Student: The target is a MafI family immunity protein from Hyphomicrobiales, or possibly one domain of it, and the binder is a nanobody.

The target sequence is: MEIFENSEQAVDKLRATLAGKIPEKAIQESQYYSDHDEYALSLELLLWGAHNCDFIMDDEQNSILKYLRDVIEIESHIDTEFHYYFKLFI

The starting nanobody is: QVQLVESGGGLVQPGGSLRLSCVASGFTSDFYIDNWFRQAPGKEREFVAGVFVHSGSTYYADSVKGRFTVSRDDAKNTVYLQMNSLKPEDTGVYYCKRRRRSEAESLWGQGTQVTVSS

Predicted complex (target, then binder):
Amino acid sequence: MEIFENSEQAVDKLRATLAGKIPEKAIQESQYYSDHDEYALSLELLLWGAHNCDFIMDDEQNSILKYLRDVIEIESHIDTEFHYYFKLFI
Amino acid sequence: QVQLVESGGGLVQPGGSLRLSCVASGFTSDFYIDNWFRQAPGKEREFVAGVFVHSGSTYYADSVKGRFTVSRDDAKNTVYLQMNSLKPEDTGVYYCKRRRRSEAESLWGQGTQVTVSS
């Protein structure tokens, strides 16, 4: 499990793992919001892209999402349509 | 309170065209993703098209690429779906979903019926 210092680092890593695997427009829009310090919006655009192509997150990506759930107030910042991405492994 | 109203649905022959509109009531301009979904009888709701407010970039489901165009008119607070070369498979209720920055939940319209039939 990677250790992250903040939301920016975690979102940047998640985007890197999704590049080439989800729509490039979602990657580009996510990068725009990260460049403007809007990391919850940046994350949501990655989830939007993944959702719309039925992408299934791997173990590394789920570790990043677990961290982000702990540091971002999901109920306030992420569309309820994408909340299923934050379910934990047991 | 902001509500979304879809319009422009109807009955059309195969190969025909329709233009759907989704207008937001009230005063708001903080949308950042606008989407169209559809739901055919007995099926789950599916993504059709989307537009990113910041860039104006669009993305389409494979089943509608080249036939449908999503667009926005900021002055009218409206998102459109131009549907060309309609097929019977396009029959369903079309919903707009507009995501605001200020709220975690997206706004959904109540839907407009599109029927493509001989």

Which site does it cover?

Tutor: A mostly helical surface, where the target's hydrophobic L41, L45 and W48 lie among acidic residues, including E29, E38, E44, D79 and E81. Numbering runs sequentially along each chain, not by an antibody scheme. All structures, gains, losses and neutral effects here are computed estimates, not measurements. Each mutant is compared with the parent, meaning the best design so far.

Student: After the S55N edit, does predicted binding to the target go down?

Tutor: No, it is predicted to go up sharply. In CDR2, serine hydrogen-bonds to target E29, whereas asparagine only grazes it. Nearby, binder H54 now packs against E29, and binder S57 gains hydrogen bonds to target K25 and E29, although binder E105 loses its packing with target T80. The benefit may come from the neighbours settling into better positions. S55N is carried forward.

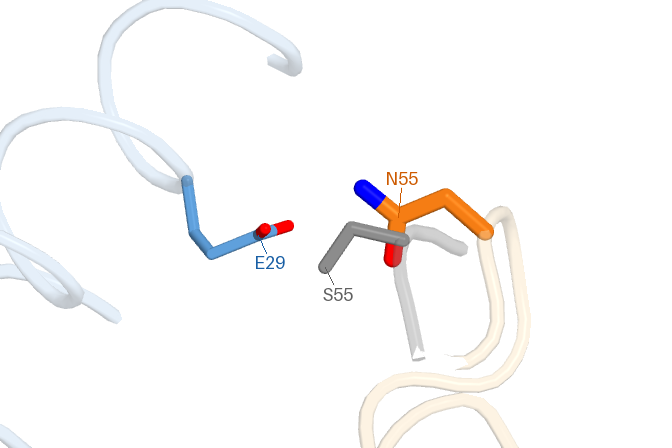
S55N beside target E29, with the old side chain gray, the new one orange and target residues blue. Throughout, dashed lines are the polar contacts of just the one model drawn; some don't hold up in repeat predictions, and the text doesn't count them.

Student: Does E103S give the target a stronger partner than the parent?

Tutor: No, an equivalent one is predicted. Neither glutamate nor serine at this CDR3 position keeps a steady contact with the target, which probably explains the indifference. The parent stays.

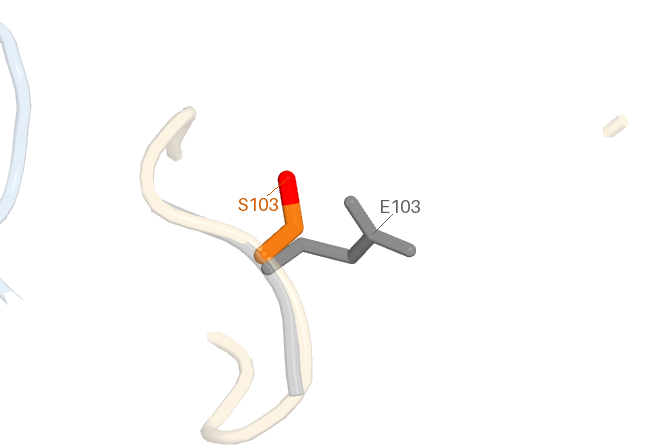
E103S, with no target residue close enough to draw.

Student: Does Y32S in the binder make the association less stable?

Tutor: Yes, the modelled association becomes far less stable. This CDR1 tyrosine lies against target Y33, L41 and L45 and hydrogen-bonds to target E44. Serine just brushes Y33 and L41, and binder I33 and N35 lose contacts with target W48. New packing elsewhere apparently cannot replace a ring that covers hydrophobic surface while delivering a hydroxyl to an acid. Tyrosine stays.

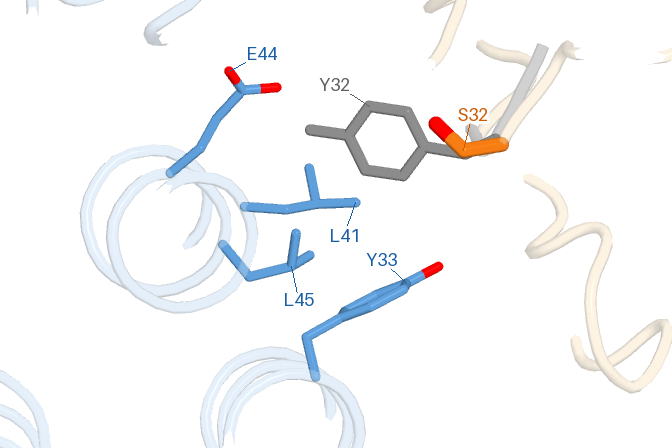
Binder Y32S with target Y33, L41, E44 and L45.

Student: Is H54F likely to hurt the interaction?

Tutor: Yes, it is expected to hurt badly. In CDR2, histidine hydrogen-bonds to target E29 and packs against both it and target Y32. The mutant cannot be placed reliably, so its contacts are unknown. Perhaps this spot needs a compact, polar ring, and phenylalanine is larger and nonpolar. The edit is dropped.

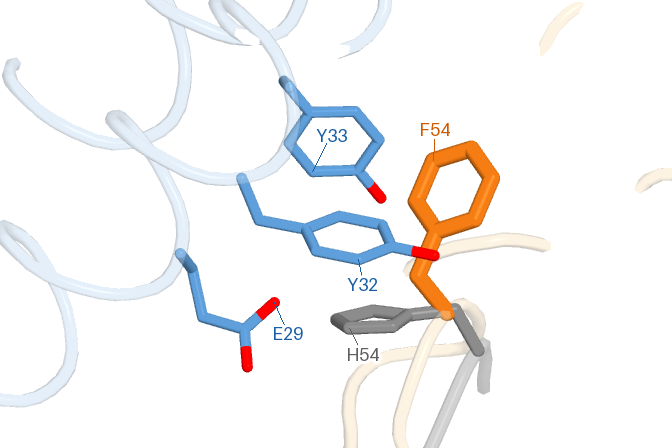
H54F with target E29, Y32 and Y33.

Student: Is the S106G mutant a stronger binder than the parent?

Tutor: No, it is predicted to be equivalent. The CDR3 serine hydrogen-bonds to target D79, which glycine hardly reaches. That bond seems dispensable, possibly because binder K97 and R99 already pair with the same acid. The parent is unchanged.

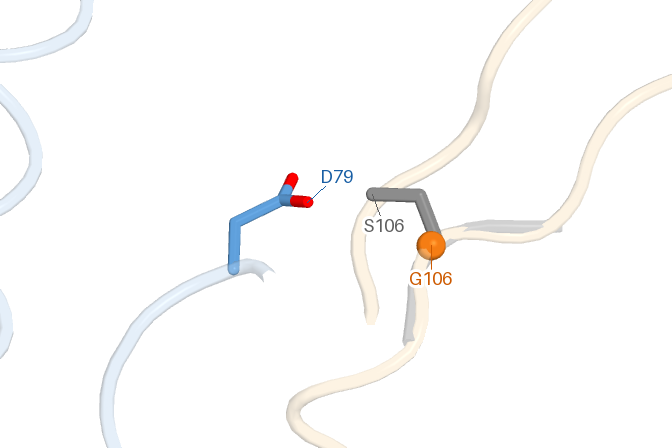
S106G beside target D79.

Student: After A104R, does binding go down?

Tutor: Yes, predicted binding goes down. At this CDR3 position, alanine and arginine both rest against target S76 and share a backbone-to-backbone hydrogen bond with target T80. Binder E105 even regains its packing with T80, so the contacts do not explain the loss. The added positive charge finds no salt bridge despite the acidic surface, and alanine stays.

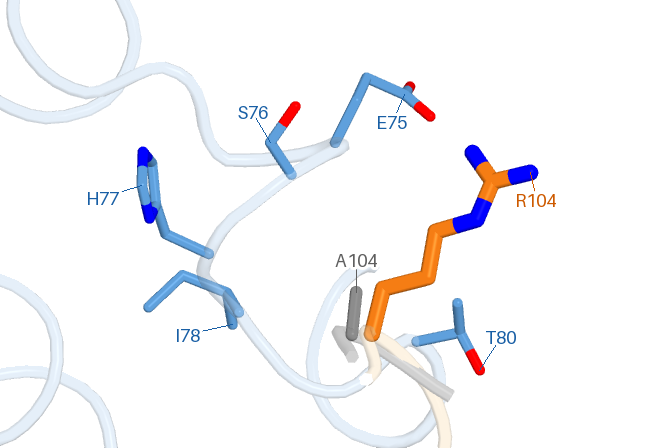
A104R with target E75, S76, H77, I78 and T80.

Student: Does F52Q give the target a stronger partner?

Tutor: No, a far weaker one is predicted. In CDR2, phenylalanine spans target K25, E29, L45 and W48. With glutamine, no trustworthy arrangement of the complex emerges. A flexible, polar amide is presumably a poor substitute for a broad ring on this partly hydrophobic patch. Phenylalanine stays.

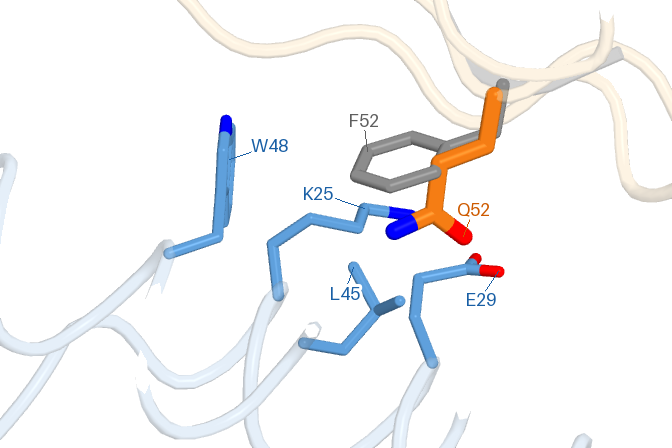
F52Q laid onto the parent's pose, with target K25, E29, L45 and W48.

Student: Does E105Q make the association less stable?

Tutor: No, computed stability is about the same. The CDR3 glutamate only skims target T80, while glutamine hydrogen-bonds to it. A new hydrogen bond can be worth little when it replaces bonds to water, which may be the case here. The edit is not kept.

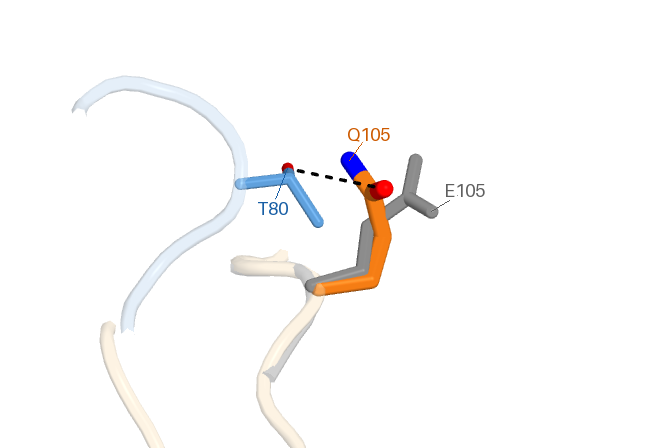
E105Q beside target T80.

Student: Is Y59W likely to hurt the interaction?

Tutor: Yes, the prediction is that it hurts. Both rings at this CDR2 position sit against target P23, K25 and W48. Binder S57 loses its hydrogen bond to K25, while binder N55 gains one to target E29 and binder I33 reaches target L45. That mixed exchange gives no clear cause, though the bulkier ring may shift the loop. Tyrosine stays.

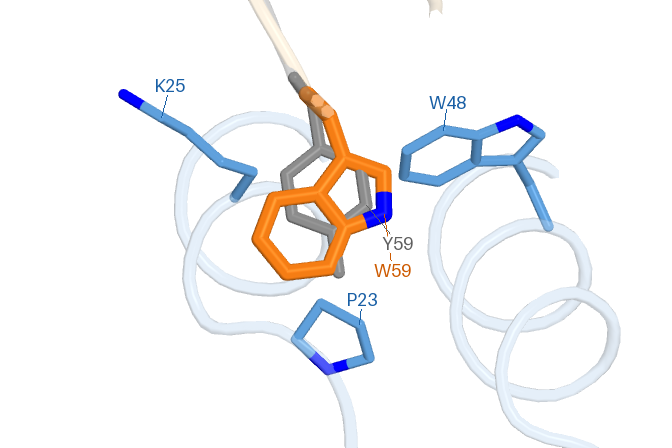
Y59W with target P23, K25 and W48.

Student: Is the E105L mutant a stronger binder than the parent?

Tutor: No, it is predicted to be weaker. Leucine packs against target T80, which glutamate scarcely meets, and binder A104 adds packing with target H77 and a backbone hydrogen bond with target D79. These extra contacts do not account for the decline. Since glutamine is tolerated, this position may prefer a polar side chain. Glutamate stays.

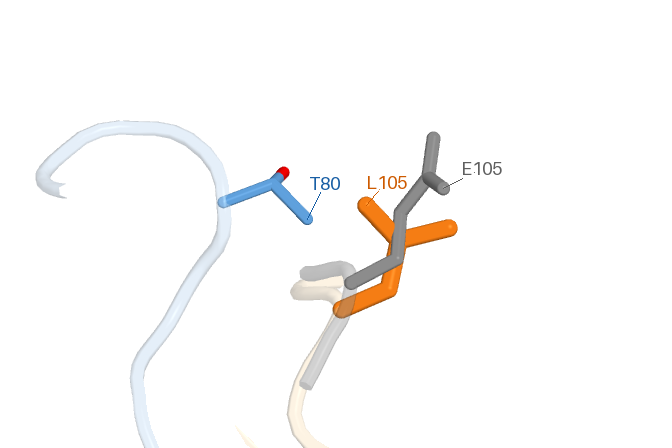
E105L beside target T80.

Student: After I33M, does binding go down?

Tutor: No, modelled binding goes up instead. In CDR1, isoleucine and methionine both lean on target W48, so the contacts alone do not show why. Methionine is unbranched and flexible, with a sulfur that suits aromatic rings, and it may fit the tryptophan more closely. I33M joins S55N in the parent.

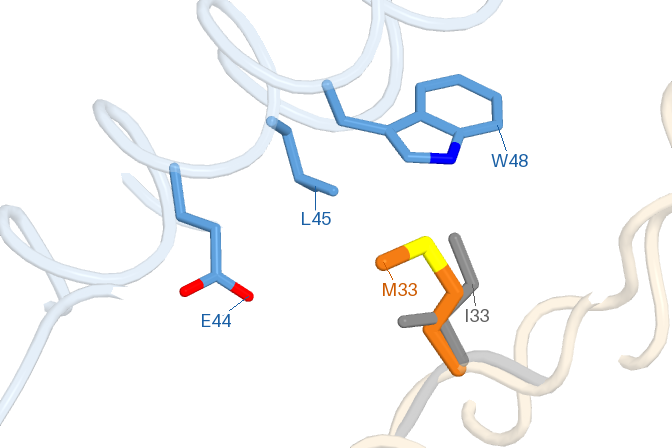
I33M with target E44, L45 and W48.

Student: Does Y59R give the target a stronger partner than this parent?

Tutor: No, a much weaker one is expected. Tyrosine covers target P23, K25 and W48, whereas the arginine mutant has no dependable placement. Removing the ring and bringing a positive charge near the target's lysine could both contribute. The edit is dropped.

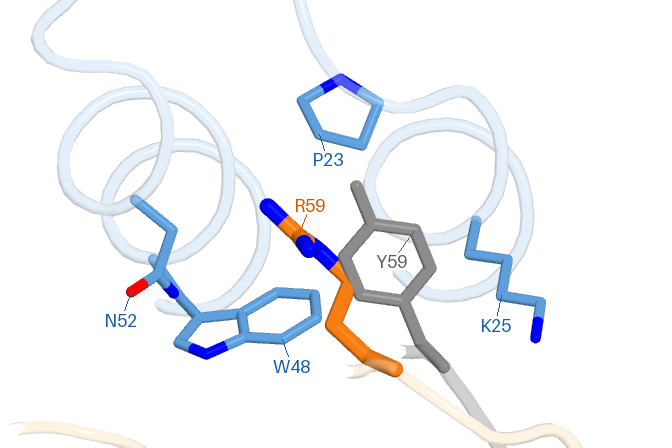
Y59R with target P23, K25, W48 and N52.

Student: Does Y59L make the association less stable?

Tutor: Yes, far less stable in the prediction. Leucine still meets target K25 and W48 but loses target P23. Taken with tryptophan and arginine, this suggests that hydrophobicity or bulk is not enough, and that the site suits a flat ring of tyrosine's size. The parent keeps it.

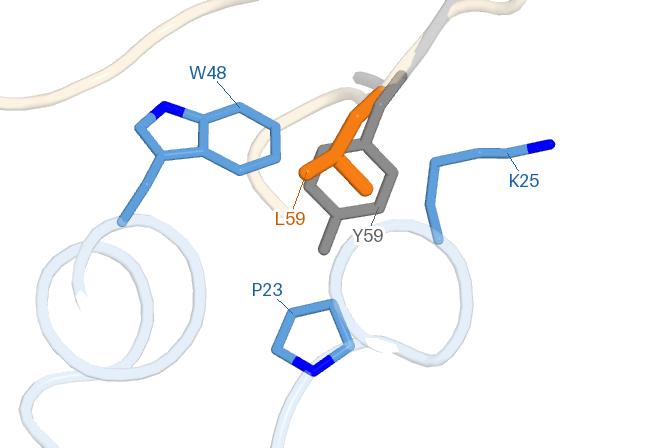
Y59L with target P23, K25 and W48.

Student: Is F52A likely to hurt the interaction?

Tutor: Yes, it is predicted to hurt greatly. Alanine removes the whole ring that lies across target K25, E29, L45 and W48, and the mutant's position on the target is uncertain. Since a small nonpolar residue fares poorly just as glutamine does, the missing ring is the likely common cause. The edit is discarded.

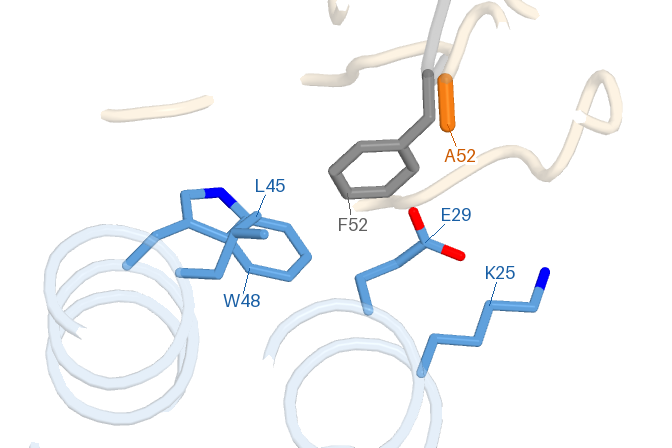
F52A with target K25, E29, L45 and W48.

Student: Is the R101K mutant a stronger binder than the parent?

Tutor: Yes, it is predicted to be stronger. The CDR3 arginine forms a salt bridge with target E38 and packs against target L41. Lysine keeps both contacts and also lies against E38. Meanwhile, binder Y32 loses target Y33, and binder R99 loses its packing with target E44 and its hydrogen bond to the backbone of target H77. The slimmer lysine may fit well enough to outweigh these losses. R101K is carried forward.

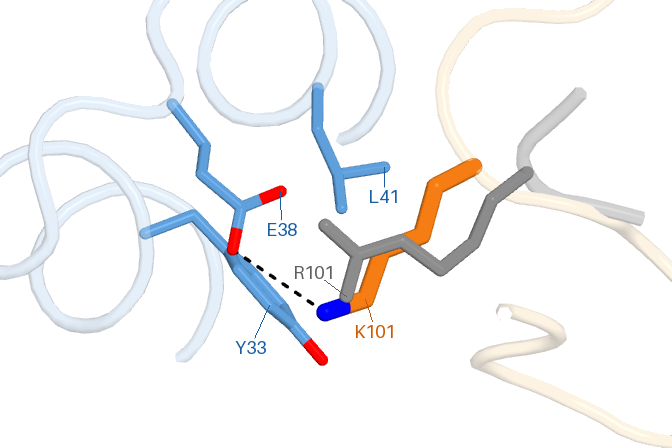
R101K with target Y33, E38 and L41.

Student: After H54W, does binding go down?

Tutor: Yes, computed binding falls steeply. Tryptophan keeps the hydrogen bond to target E29 and the contact with target Y32, but loses histidine's packing against target E29 and Y33. Binder K101 also stops packing against target E38, although binder S102 and S106 gain hydrogen bonds. So bonding to E29 is not sufficient, and as with phenylalanine, a larger ring seems to fit badly. Histidine stays.

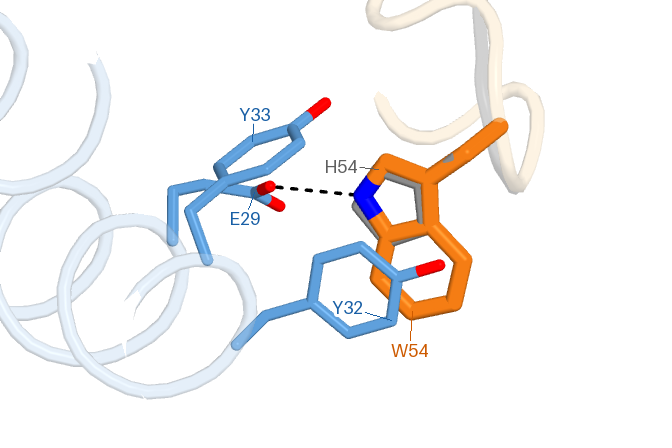
H54W with target E29, Y32 and Y33.

Student: Does F52I give the target a stronger partner?

Tutor: No, the prediction is a far weaker one. There is no reliable structure to compare with phenylalanine's contacts at target K25, E29, L45 and W48. Isoleucine is sizeable and hydrophobic, yet suffers like glutamine and alanine, which points to a need for the flat aromatic face. Phenylalanine remains.

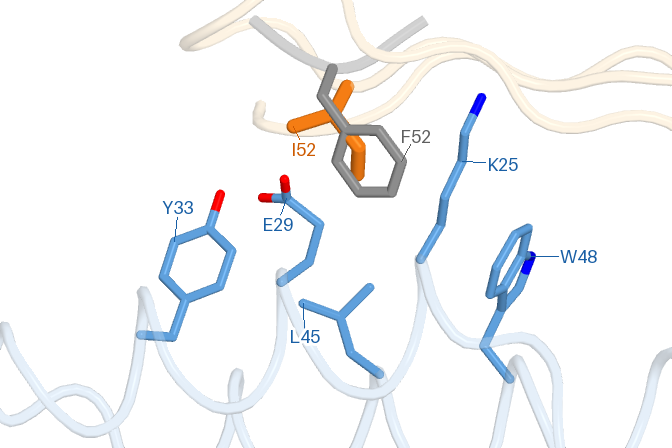
F52I with target K25, E29, Y33, L45 and W48.

Student: Does R99I make the association less stable?

Tutor: Yes, the modelled association is much less stable. This CDR3 arginine forms salt bridges with both target E44 and D79, and isoleucine hardly reaches either. Binder K101 also loses packing with target E38. Binder Y32 and S106 each gain a contact, but that probably cannot offset removing a positive charge between two acids. Arginine stays.

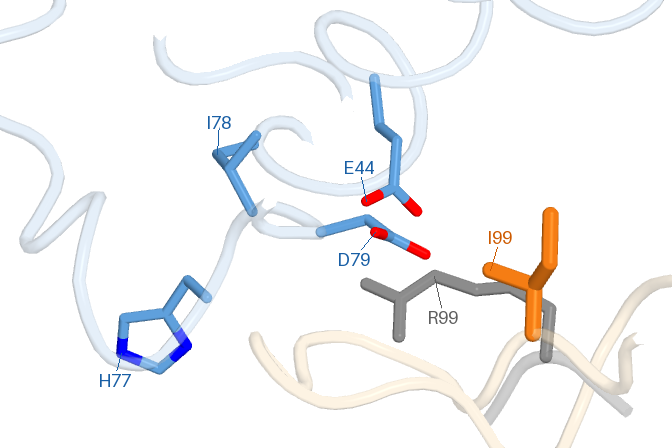
R99I with target E44, H77, I78 and D79.

Student: Is N55D likely to hurt the interaction?

Tutor: No, the predicted interaction stays about the same. Asparagine only brushes target K25 and E29. Aspartate puts a negative charge close to E29, while binder Y32 regains target Y33. Any repulsion appears small or compensated, consistent with position 55 acting mostly through its neighbours. The parent keeps asparagine.

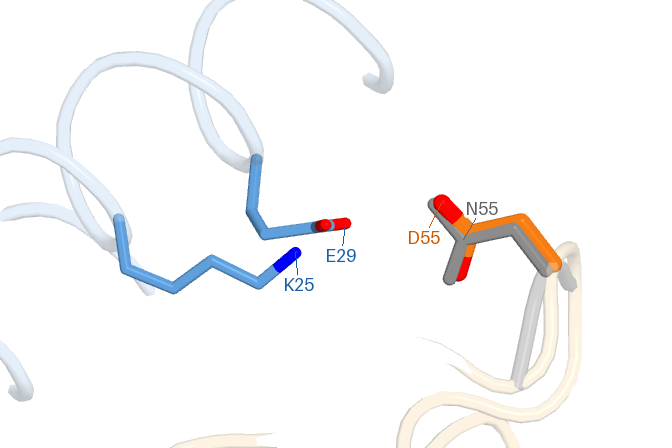
N55D with target K25 and E29.

Student: Which design comes out best overall?

Tutor: The one carrying S55N, I33M and R101K. It is predicted to be far better than the start, and its interface is modelled with confidence.

Its sequence is: QVQLVESGGGLVQPGGSLRLSCVASGFTSDFYMDNWFRQAPGKEREFVAGVFVHNGSTYYADSVKGRFTVSRDDAKNTVYLQMNSLKPEDTGVYYCKRRRKSEAESLWGQGTQVTVSS

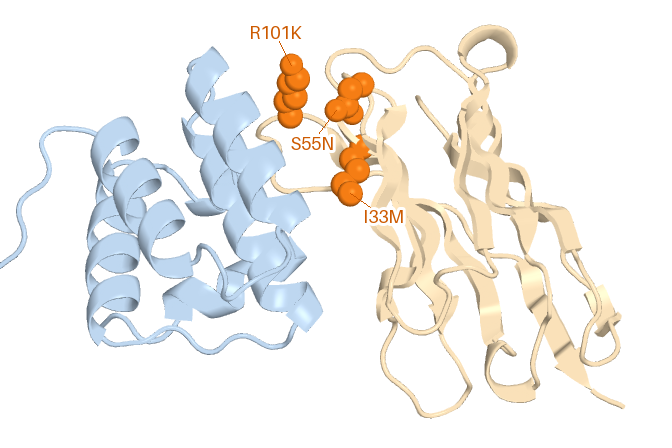
The whole final complex, with the target pale blue, the binder pale orange and the side chains that differ from the start as orange spheres.

Student: What does this target want from a binder?

Tutor: The predictions favor rings of particular sizes on its helical surface. Binder Y32 covers target L41 and L45 while bonding to target E44, binder F52 spans target L45 and W48, and binder Y59 lies across target P23, K25 and W48. Binder H54 supplies a compact, polar ring at target E29, and methionine at binder position 33 is preferred to isoleucine against target W48.

They also favor positive charges that meet specific acids: binder R99 between target E44 and D79, and lysine over arginine at binder position 101, beside target E38. Binder K97 pairs with target D79 and E81, though no mutant tests it. At binder position 55, asparagine does far better than serine, and aspartate does about as well as asparagine.

The binder tolerates E103S, E105Q and S106G without benefit. What the predictions disfavor is removing or enlarging the key rings, replacing R99 with a hydrophobic residue such as isoleucine, or placing arginine at binder position 104 or leucine at 105, even though those two edits add contacts.